# Reading the interface of a minibinder against a Frankia DUF2314 protein

The surface covered by this minibinder is a stretch of β-strands and adjoining loops on a DUF2314 domain-containing protein from Frankia. Leucine, isoleucine and tryptophan side chains lie there alongside arginines and a glutamate. The 93-residue binder meets them with its own strands, loops and first helix.

Target sequence: MARDQAVFAARSRLVDVRRRFLGRDLPPLGTLIVRHQVAVPDGAEWPWALVSSWQHATLLGGRSLNDGAHPSVAHIRMGRPLRIRSADVVDWAIIDARGEIVEGAWTRRLRAPADTTA

Starting binder sequence: SIRERARRLAAKLRRRFGLNPIVFPFPDPGAEEPDITIDIKARNGWIMFVVSPEGILRVYHEDGRKAELSLAEAGLSEDDAIVDYIDRVVEAS

Here is the predicted structure of the unmutated complex.
Amino acid sequence: MARDQAVFAARSRLVDVRRRFLGRDLPPLGTLIVRHQVAVPDGAEWPWALVSSWQHATLLGGRSLNDGAHPSVAHIRMGRPLRIRSADVVDWAIIDARGEIVEGAWTRRLRAPADTTA
Amino acid sequence: SIRERARRLAAKLRRRFGLNPIVFPFPDPGAEEPDITIDIKARNGWIMFVVSPEGILRVYHEDGRKAELSLAEAGLSEDDAIVDYIDRVVEAS
Repeated sequence: MARDQAVFAARSRLVDVRRRFLGRDLPPLGTLIVRHQVAVPDGAEWPWALVSSWQHATLLGGRSLNDGAHPSVAHIRMGRPLRIRSADVVDWAIIDARGEIVEGAWTRRLRAPADTTA
Repeated sequence: SIRERARRLAAKLRRRFGLNPIVFPFPDPGAEEPDITIDIKARNGWIMFVVSPEGILRVYHEDGRKAELSLAEAGLSEDDAIVDYIDRVVEAS
């Protein structure tokens, strides 16, 4: 229950988050990170990534902030570039220059923010 | 606290590298204490440094090269020493 509301809150704001990212309408020295769903056998993982580009509404470019745990997602490695479909984004966070989350992170208390069957 | 350490490291890194570094405590909901993530644009790509609460520094290059060291064993327990080490890695890359 709470996880569906958190993901909905995050996803319903994505168009505005993208507009602000592209328009540099984040806090000074602000950073955007996203949490995305990655399918694995019998489940999913929800790693975070540092967003570096979002020129197309459906595709983000970033650098992973986690290692993928399951062997089937060996391409997800901390510090490595990756591409993320916006449809797979389940959360985001805007971090200011002091390292404080000032917006988003709706799922930060959830290990499994989304149902993989949806 | 780790958040206070992240703020101190961010300030020191900005003095050394200007606005280049991205520094934050990583908000992993599965961790009791967050790691500090430091991402710096070097000449040949980005380098990510991760300082764990246990005192391990991990280095991740865009090309997949990695390093891991104990801050205590390497003599890097102080924030200034960590910043000097990061500077050397960035300059060598």

All structures and effects on binding described here are computed by a model that predicts structure, and none is measured in a laboratory. Each variant is made from and compared with the reference, the best design up to that point, which at first is the starting binder.

## The first strand and the helix

Variant 1. Binder Pro25, in the first strand, rests against target Gly99. What does P25L do?

Prediction: Predicted affinity increases, and this variant becomes the reference. Leu25 still lies against Gly99 and adds a hydrogen bond between their backbones. Proline lacks an amide hydrogen, so replacing it probably lets the strand pair better with the target loop.

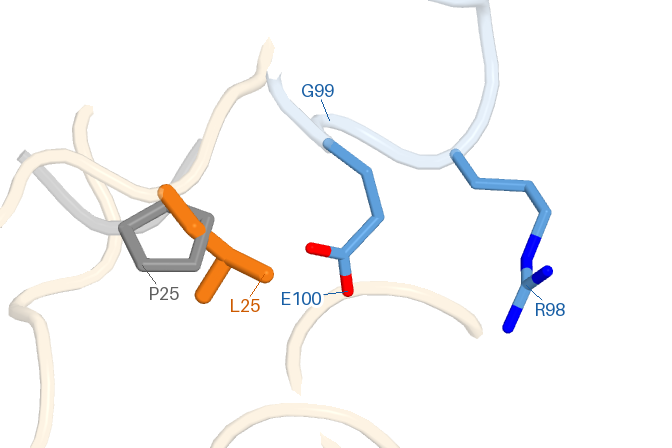
P25L beside target Arg98, Gly99 and Glu100, with the old side chain in gray, the new one in orange and target residues in blue. These views use one predicted model apiece and draw its polar contacts as dashes; the text goes by what most predictions agree on, which may be fewer bonds.

Variant 2. Arg3, on the binder's first helix, forms a salt bridge with target Glu100. How does R3Y fare?

Prediction: There is a large decrease in predicted affinity. Tyr3 makes no lasting contact with the target, which suggests that the neutral ring cannot take over arginine's hold on the carboxylate.

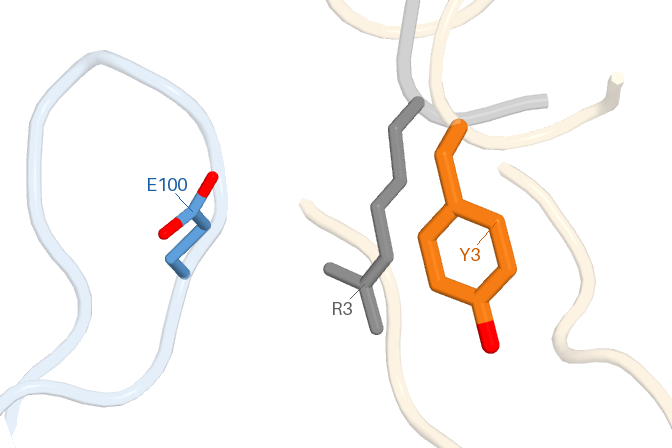
R3Y with target Glu100.

## The loop beside target Arg80

Variant 3. Binder Glu62 sits in a loop, making a backbone hydrogen bond to target Arg80 and leaning on Pro81. What follows from E62P?

Prediction: Predicted affinity decreases sharply. Pro62 only grazes Arg80, and both the hydrogen bond and the Pro81 contact disappear. Proline's constrained backbone probably suits this loop poorly.

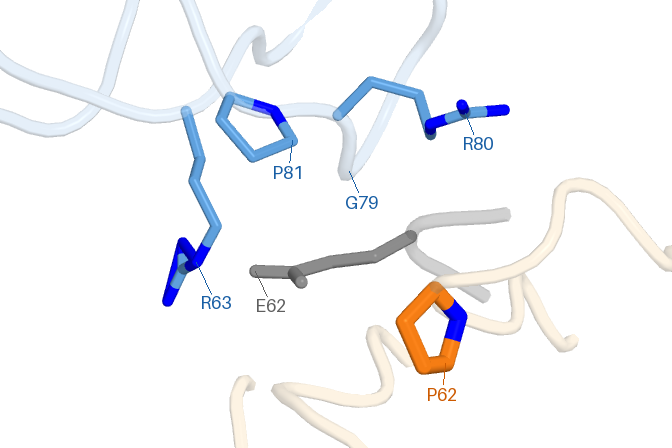
E62P with target Arg63, Gly79, Arg80 and Pro81.

Variant 4. E62I replaces the same glutamate, next to target Arg80 and Pro81, with a branched hydrophobic residue. What is the result?

Prediction: Here too predicted affinity decreases greatly. Ile62 keeps the backbone bond and the Pro81 contact, so these do not explain the loss. Both mutations remove a negative charge near target Arg80 and Arg63, the latter a salt-bridge partner of Glu62 in the starting design, and that may be their shared cost.

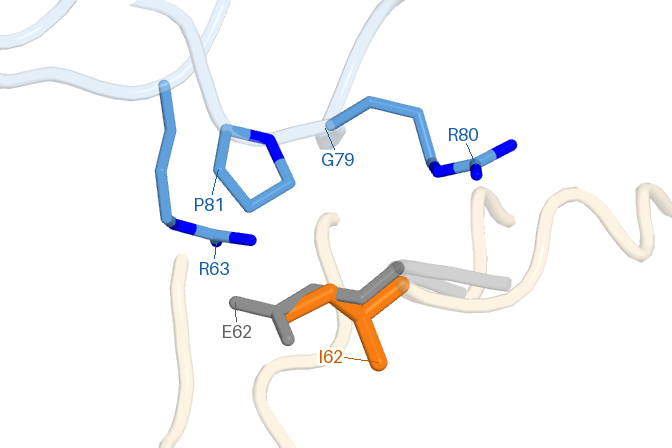
E62I with target Arg63, Gly79, Arg80 and Pro81.

## The face of the binder's sheet

Variant 5. Binder Arg3 pairs with target Glu100, while in the third strand Trp46 lies against target Arg63 and Val50 brushes target Met78. What do R3N, W46Q and V50T do together?

Prediction: Predicted affinity is about unchanged, and the reference stays. Asn3 hydrogen-bonds to Glu100, Gln46 lies against Arg63, and Thr50 still brushes Met78. Unlike tyrosine, asparagine keeps a polar link to Glu100, which may explain the tolerance, although opposing effects could also cancel.

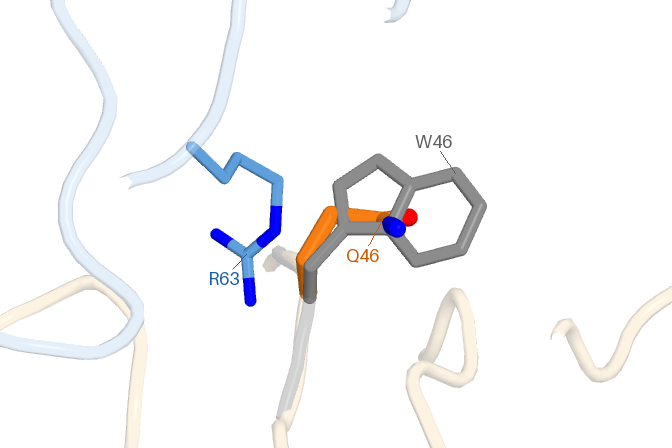
W46Q with target Arg63.

Variant 6. Met48, in the binder's third strand, nestles against target Leu65, Met78 and Gly79. How does M48H compare?

Prediction: Predicted affinity decreases steeply. The variant cannot be placed reliably on the target, so its contacts are unknown. A rigid, polar ring plausibly fits badly where a flexible hydrophobic chain sits in the reference.

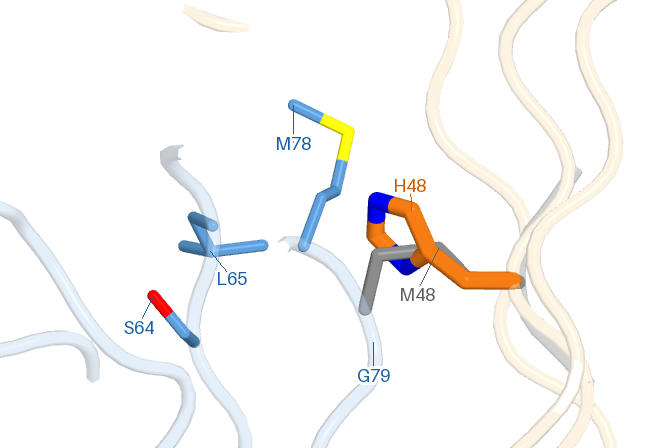
M48H, laid onto the earlier design's pose, with target Ser64, Leu65, Met78 and Gly79.

Variant 7. Ile22, in the binder's first strand, contacts target Thr31 and Leu50. What is the effect of I22T?

Prediction: Predicted affinity holds roughly steady, and the mutation is not kept. Thr22 retains Thr31 but loses Leu50. Binder Phe24 gains contact with target Ile33, and binder Phe26 with target Asn66, perhaps making up the difference.

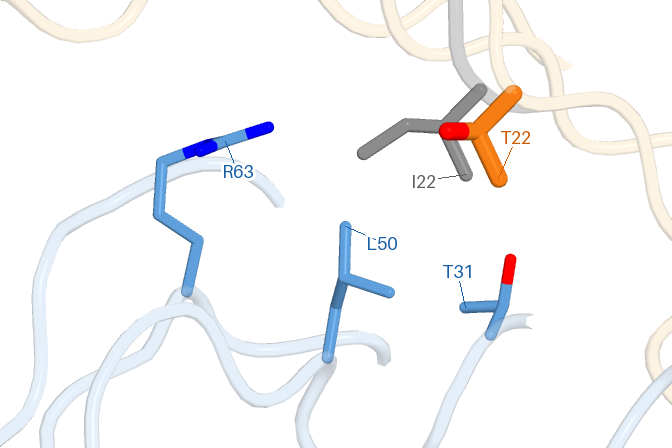
I22T with target Thr31, Leu50 and Arg63.

Variant 8. Binder Trp46 lays its large ring against target Arg63. What happens with W46H?

Prediction: An increase in predicted affinity makes this the new reference. His46 rests against the same arginine, so the contacts offer no clear explanation. A smaller, more polar ring may be a better neighbor for the charged side chain.

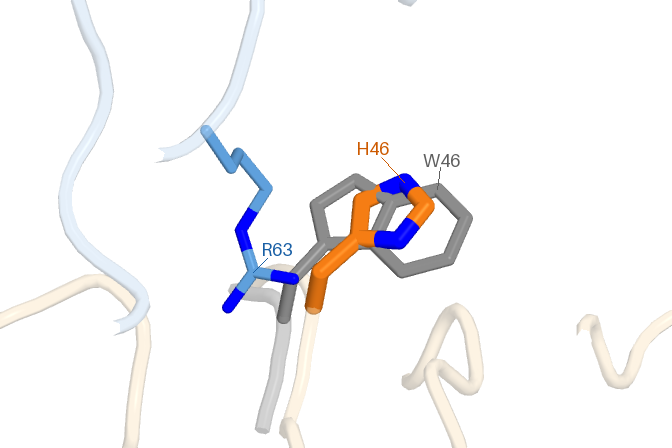
W46H with target Arg63.

Variant 9. Phe26, in the binder's first strand, sits among target Ile33, Trp48, Leu65 and Asn66. What comes of adding a hydroxyl through F26Y?

Prediction: Predicted affinity decreases. Tyr26 keeps Trp48 and hydrogen-bonds to Asn66, but loses Ile33 and Leu65. The new bond apparently does not repay the lost hydrophobic packing.

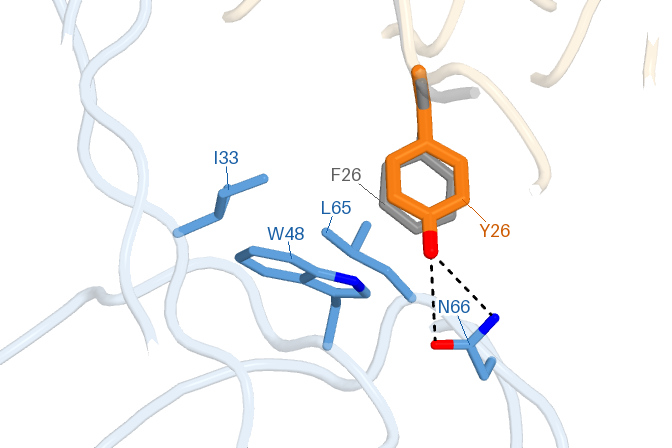
F26Y with target Ile33, Trp48, Leu65 and Asn66.

Variant 10. The reference now has His46 against target Arg63. Where does H46Q rank?

Prediction: It ranks lower, with decreased predicted affinity. Gln46 still contacts Arg63, so the difference may lie in shape. Histidine outranks both tryptophan and glutamine, suggesting a preference for a compact polar ring.

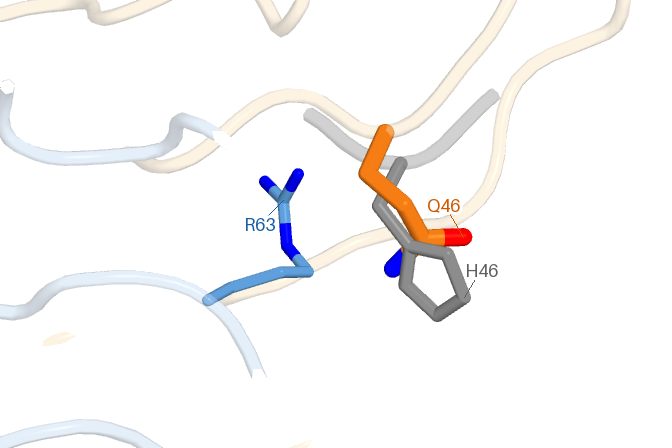
H46Q with target Arg63.

Variant 11. In the current reference, binder Met48 touches target Leu65 and Gly79. What does M48K bring?

Prediction: A large decrease in predicted affinity follows, and no dependable bound arrangement emerges. Lysine is flexible like methionine, but would bring a charge into a largely nonpolar site. Together with M48H, this points to a need for hydrophobic character.

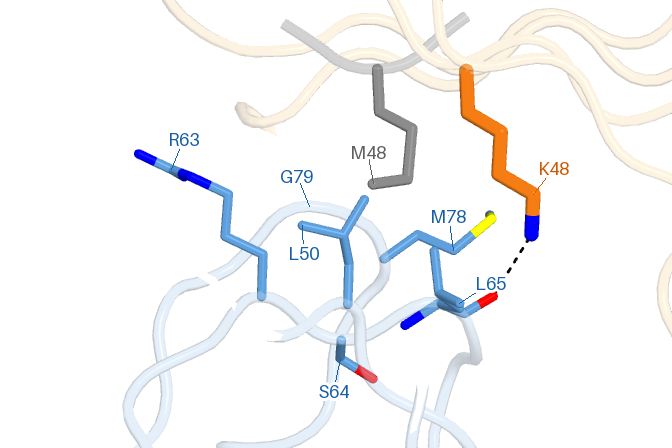
M48K with target Leu50, Arg63, Ser64, Leu65, Met78 and Gly79.

## Around target Leu29 and Leu65

Variant 12. Binder Arg14 reaches from the helix to target Leu29 and hydrogen-bonds to the backbone of Ala97. How does R14K fare?

Prediction: Predicted affinity decreases. Lys14 only skims Leu29 and makes no bond to Ala97. Since the charge is conserved, arginine's longer reach and broad hydrogen-bonding group are the likely difference.

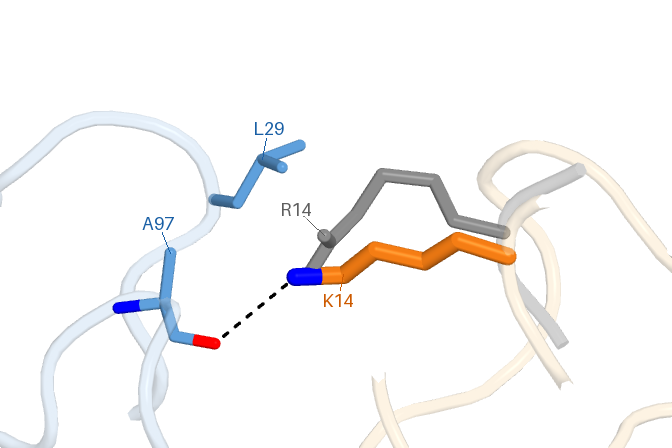
R14K with target Leu29 and Ala97.

Variant 13. Binder Phe26 contacts target Ile33, Trp48, Leu65 and Asn66, while Pro27 and Gly30 in the following binder loop have no persistent partners. What do F26Y, P27R and G30N do together?

Prediction: Predicted affinity decreases markedly. Tyr26 touches Trp48 and Leu65 and bonds to Asn66, but loses Ile33. Arg27 grazes target Arg108, Asn30 hydrogen-bonds to target Arg111, and binder Glu62 loses target Pro81. F26Y is unfavorable alone, and a positive charge near target arginines may add to the cost, but the loop mutations are not tested separately.

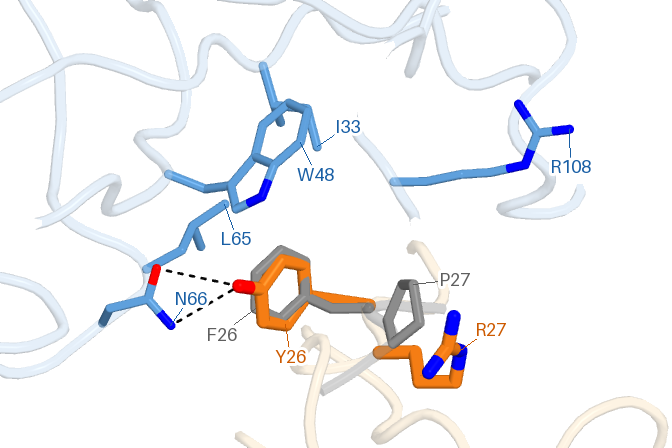
F26Y and P27R with target Ile33, Trp48, Leu65, Asn66 and Arg108.

Variant 14. Thr37, in the binder's second strand, makes glancing contact with target Leu65. What does T37V change?

Prediction: Predicted affinity increases, and Val37 joins the reference. Its own contact with Leu65 stays light, but binder Leu25, Pro27 and Met48 now settle against target Gly99, Ile101 and Met78, respectively. Exchanging a hydroxyl for a methyl probably suits the nonpolar surroundings and may help seat the sheet.

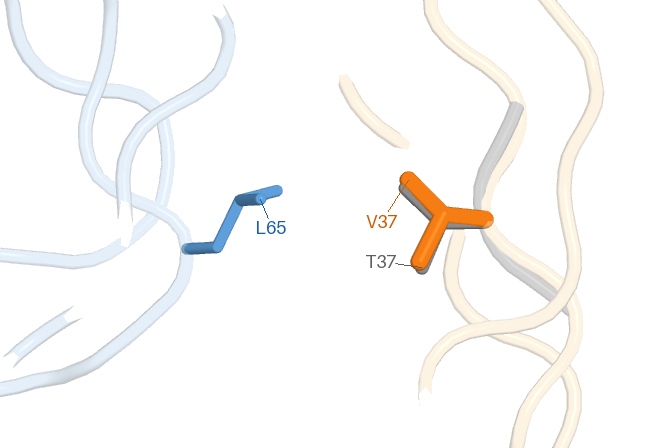
T37V with target Leu65.

## Around target Ala97 and Arg80

Variant 15. Ala10, on the binder's helix, has no regular contact with the target. What is expected of A10Q?

Prediction: Predicted affinity stays much the same, so the reference keeps alanine. Gln10 hydrogen-bonds to the backbone of target Ala97, and binder Leu19 and Glu62 gain contact with target Leu29 and Arg63. However, binder Phe24, Leu25 and Pro27 lose packing against target Ile33, Gly99 and Ile101, which may offset the gains.

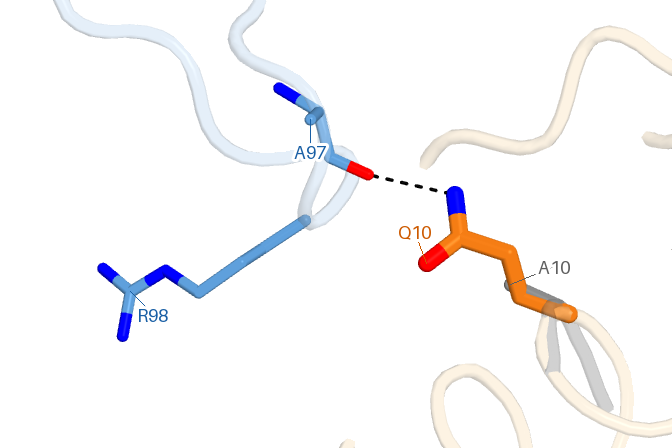
A10Q with target Ala97 and Arg98.

Variant 16. Gly64, in the binder's fifth strand, lies just within reach of target Arg80. What results from G64E?

Prediction: The result is a steep decrease in predicted affinity. Glu64 finds no stable partner, and binder Glu62 loses its backbone bond to Arg80. Packing of binder Phe24 against target Leu50 and binder Leu25 against target Gly99 also lapses. Glycine may permit a backbone shape or close approach that glutamate cannot.

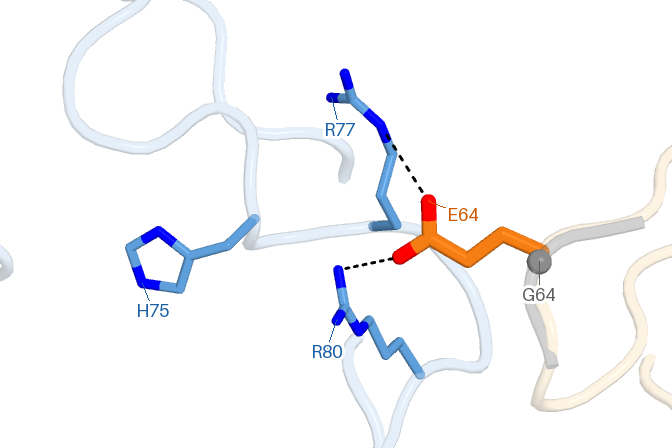
G64E with target His75, Arg77 and Arg80.

Variant 17. The binder's helix residues Ala6 and Ala10 and its loop residue Asp28 all lack sustained target contacts. How does the combination A6L, A10Q and D28Q fare?

Prediction: Predicted affinity increases, and all three mutations enter the reference. Leu6 brushes target Arg98 and Gly99, Gln10 bonds to the backbone of target Ala97, and Gln28 skims target Asn66. Packing elsewhere shows both gains and losses. Because A10Q alone changes little, the benefit probably requires at least one of the other mutations, but their shares cannot be separated.

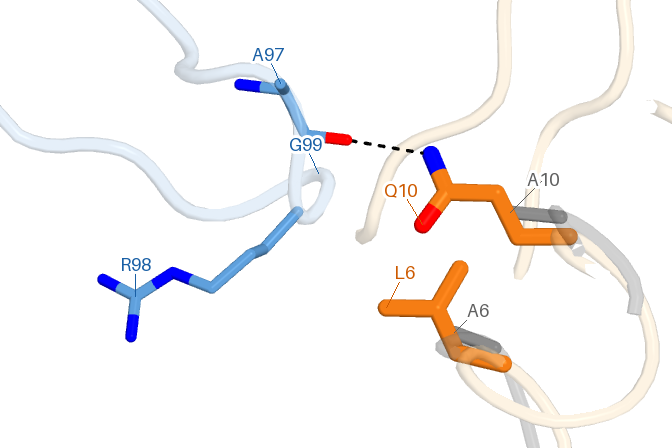
A10Q and A6L with target Ala97, Arg98 and Gly99.

Variant 18. Binder Leu25 shares a backbone hydrogen bond with target Gly99. What does L25N do?

Prediction: Predicted affinity decreases, so leucine stays. Asn25 preserves the backbone bond and adds a hydrogen bond to target Glu100, while binder Ile22 loses target Leu50. The side chain thus seems to matter as well as the backbone, perhaps because asparagine is more costly than leucine to withdraw from water.

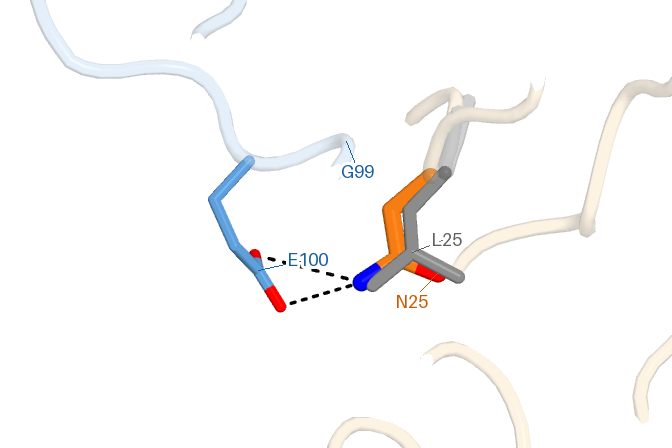
L25N with target Gly99 and Glu100.

## The interface as a whole

The best design is variant 17, which carries A6L, A10Q, P25L, D28Q, T37V and W46H. Its predicted affinity is far higher than that of the starting binder, and its interface is modelled with confidence.

Final binder sequence: SIRERLRRLQAKLRRRFGLNPIVFLFPQPGAEEPDIVIDIKARNGHIMFVVSPEGILRVYHEDGRKAELSLAEAGLSEDDAIVDYIDRVVEAS

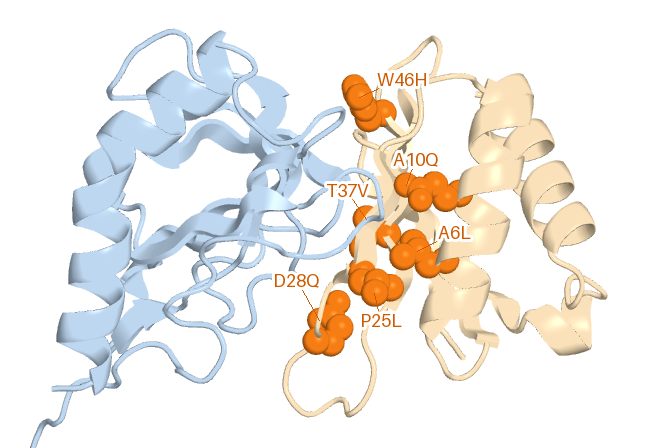
The final complex, with the target in pale blue, the binder in pale orange and side chains that differ from the start as orange spheres.

The predictions favor a hydrophobic center. Binder Phe24 and Phe26 cover target Ile33, Trp48, Leu50, Leu65 and Ile95, while binder Met48 meets target Leu65 and Gly79. Valine is preferred to threonine at binder position 37, whereas position 22 accepts either isoleucine or threonine. At position 25, leucine combines a nonpolar side chain with a backbone able to bond to target Gly99.

Around this center, the predictions favor well-matched polar partners. Target Glu100 pairs with binder Arg3, and target Arg63 with binder Asp39 and the compact ring of His46, which hydrogen-bonds to it in the final model. Binder Gln10 reaches the backbone of target Ala97. Arginine is preferred to lysine at binder position 14, although its contacts do not persist in the final model. Near target Arg80, the binder does best with Glu62 and Gly64.

The changes to avoid in the binder, by these predictions, are polar or charged replacements at 25, 26 and 48, tyrosine at 3, proline or isoleucine at 62, and glutamate at 64. On this surface, an added hydrogen bond is not predicted to be worth the loss of hydrophobic packing.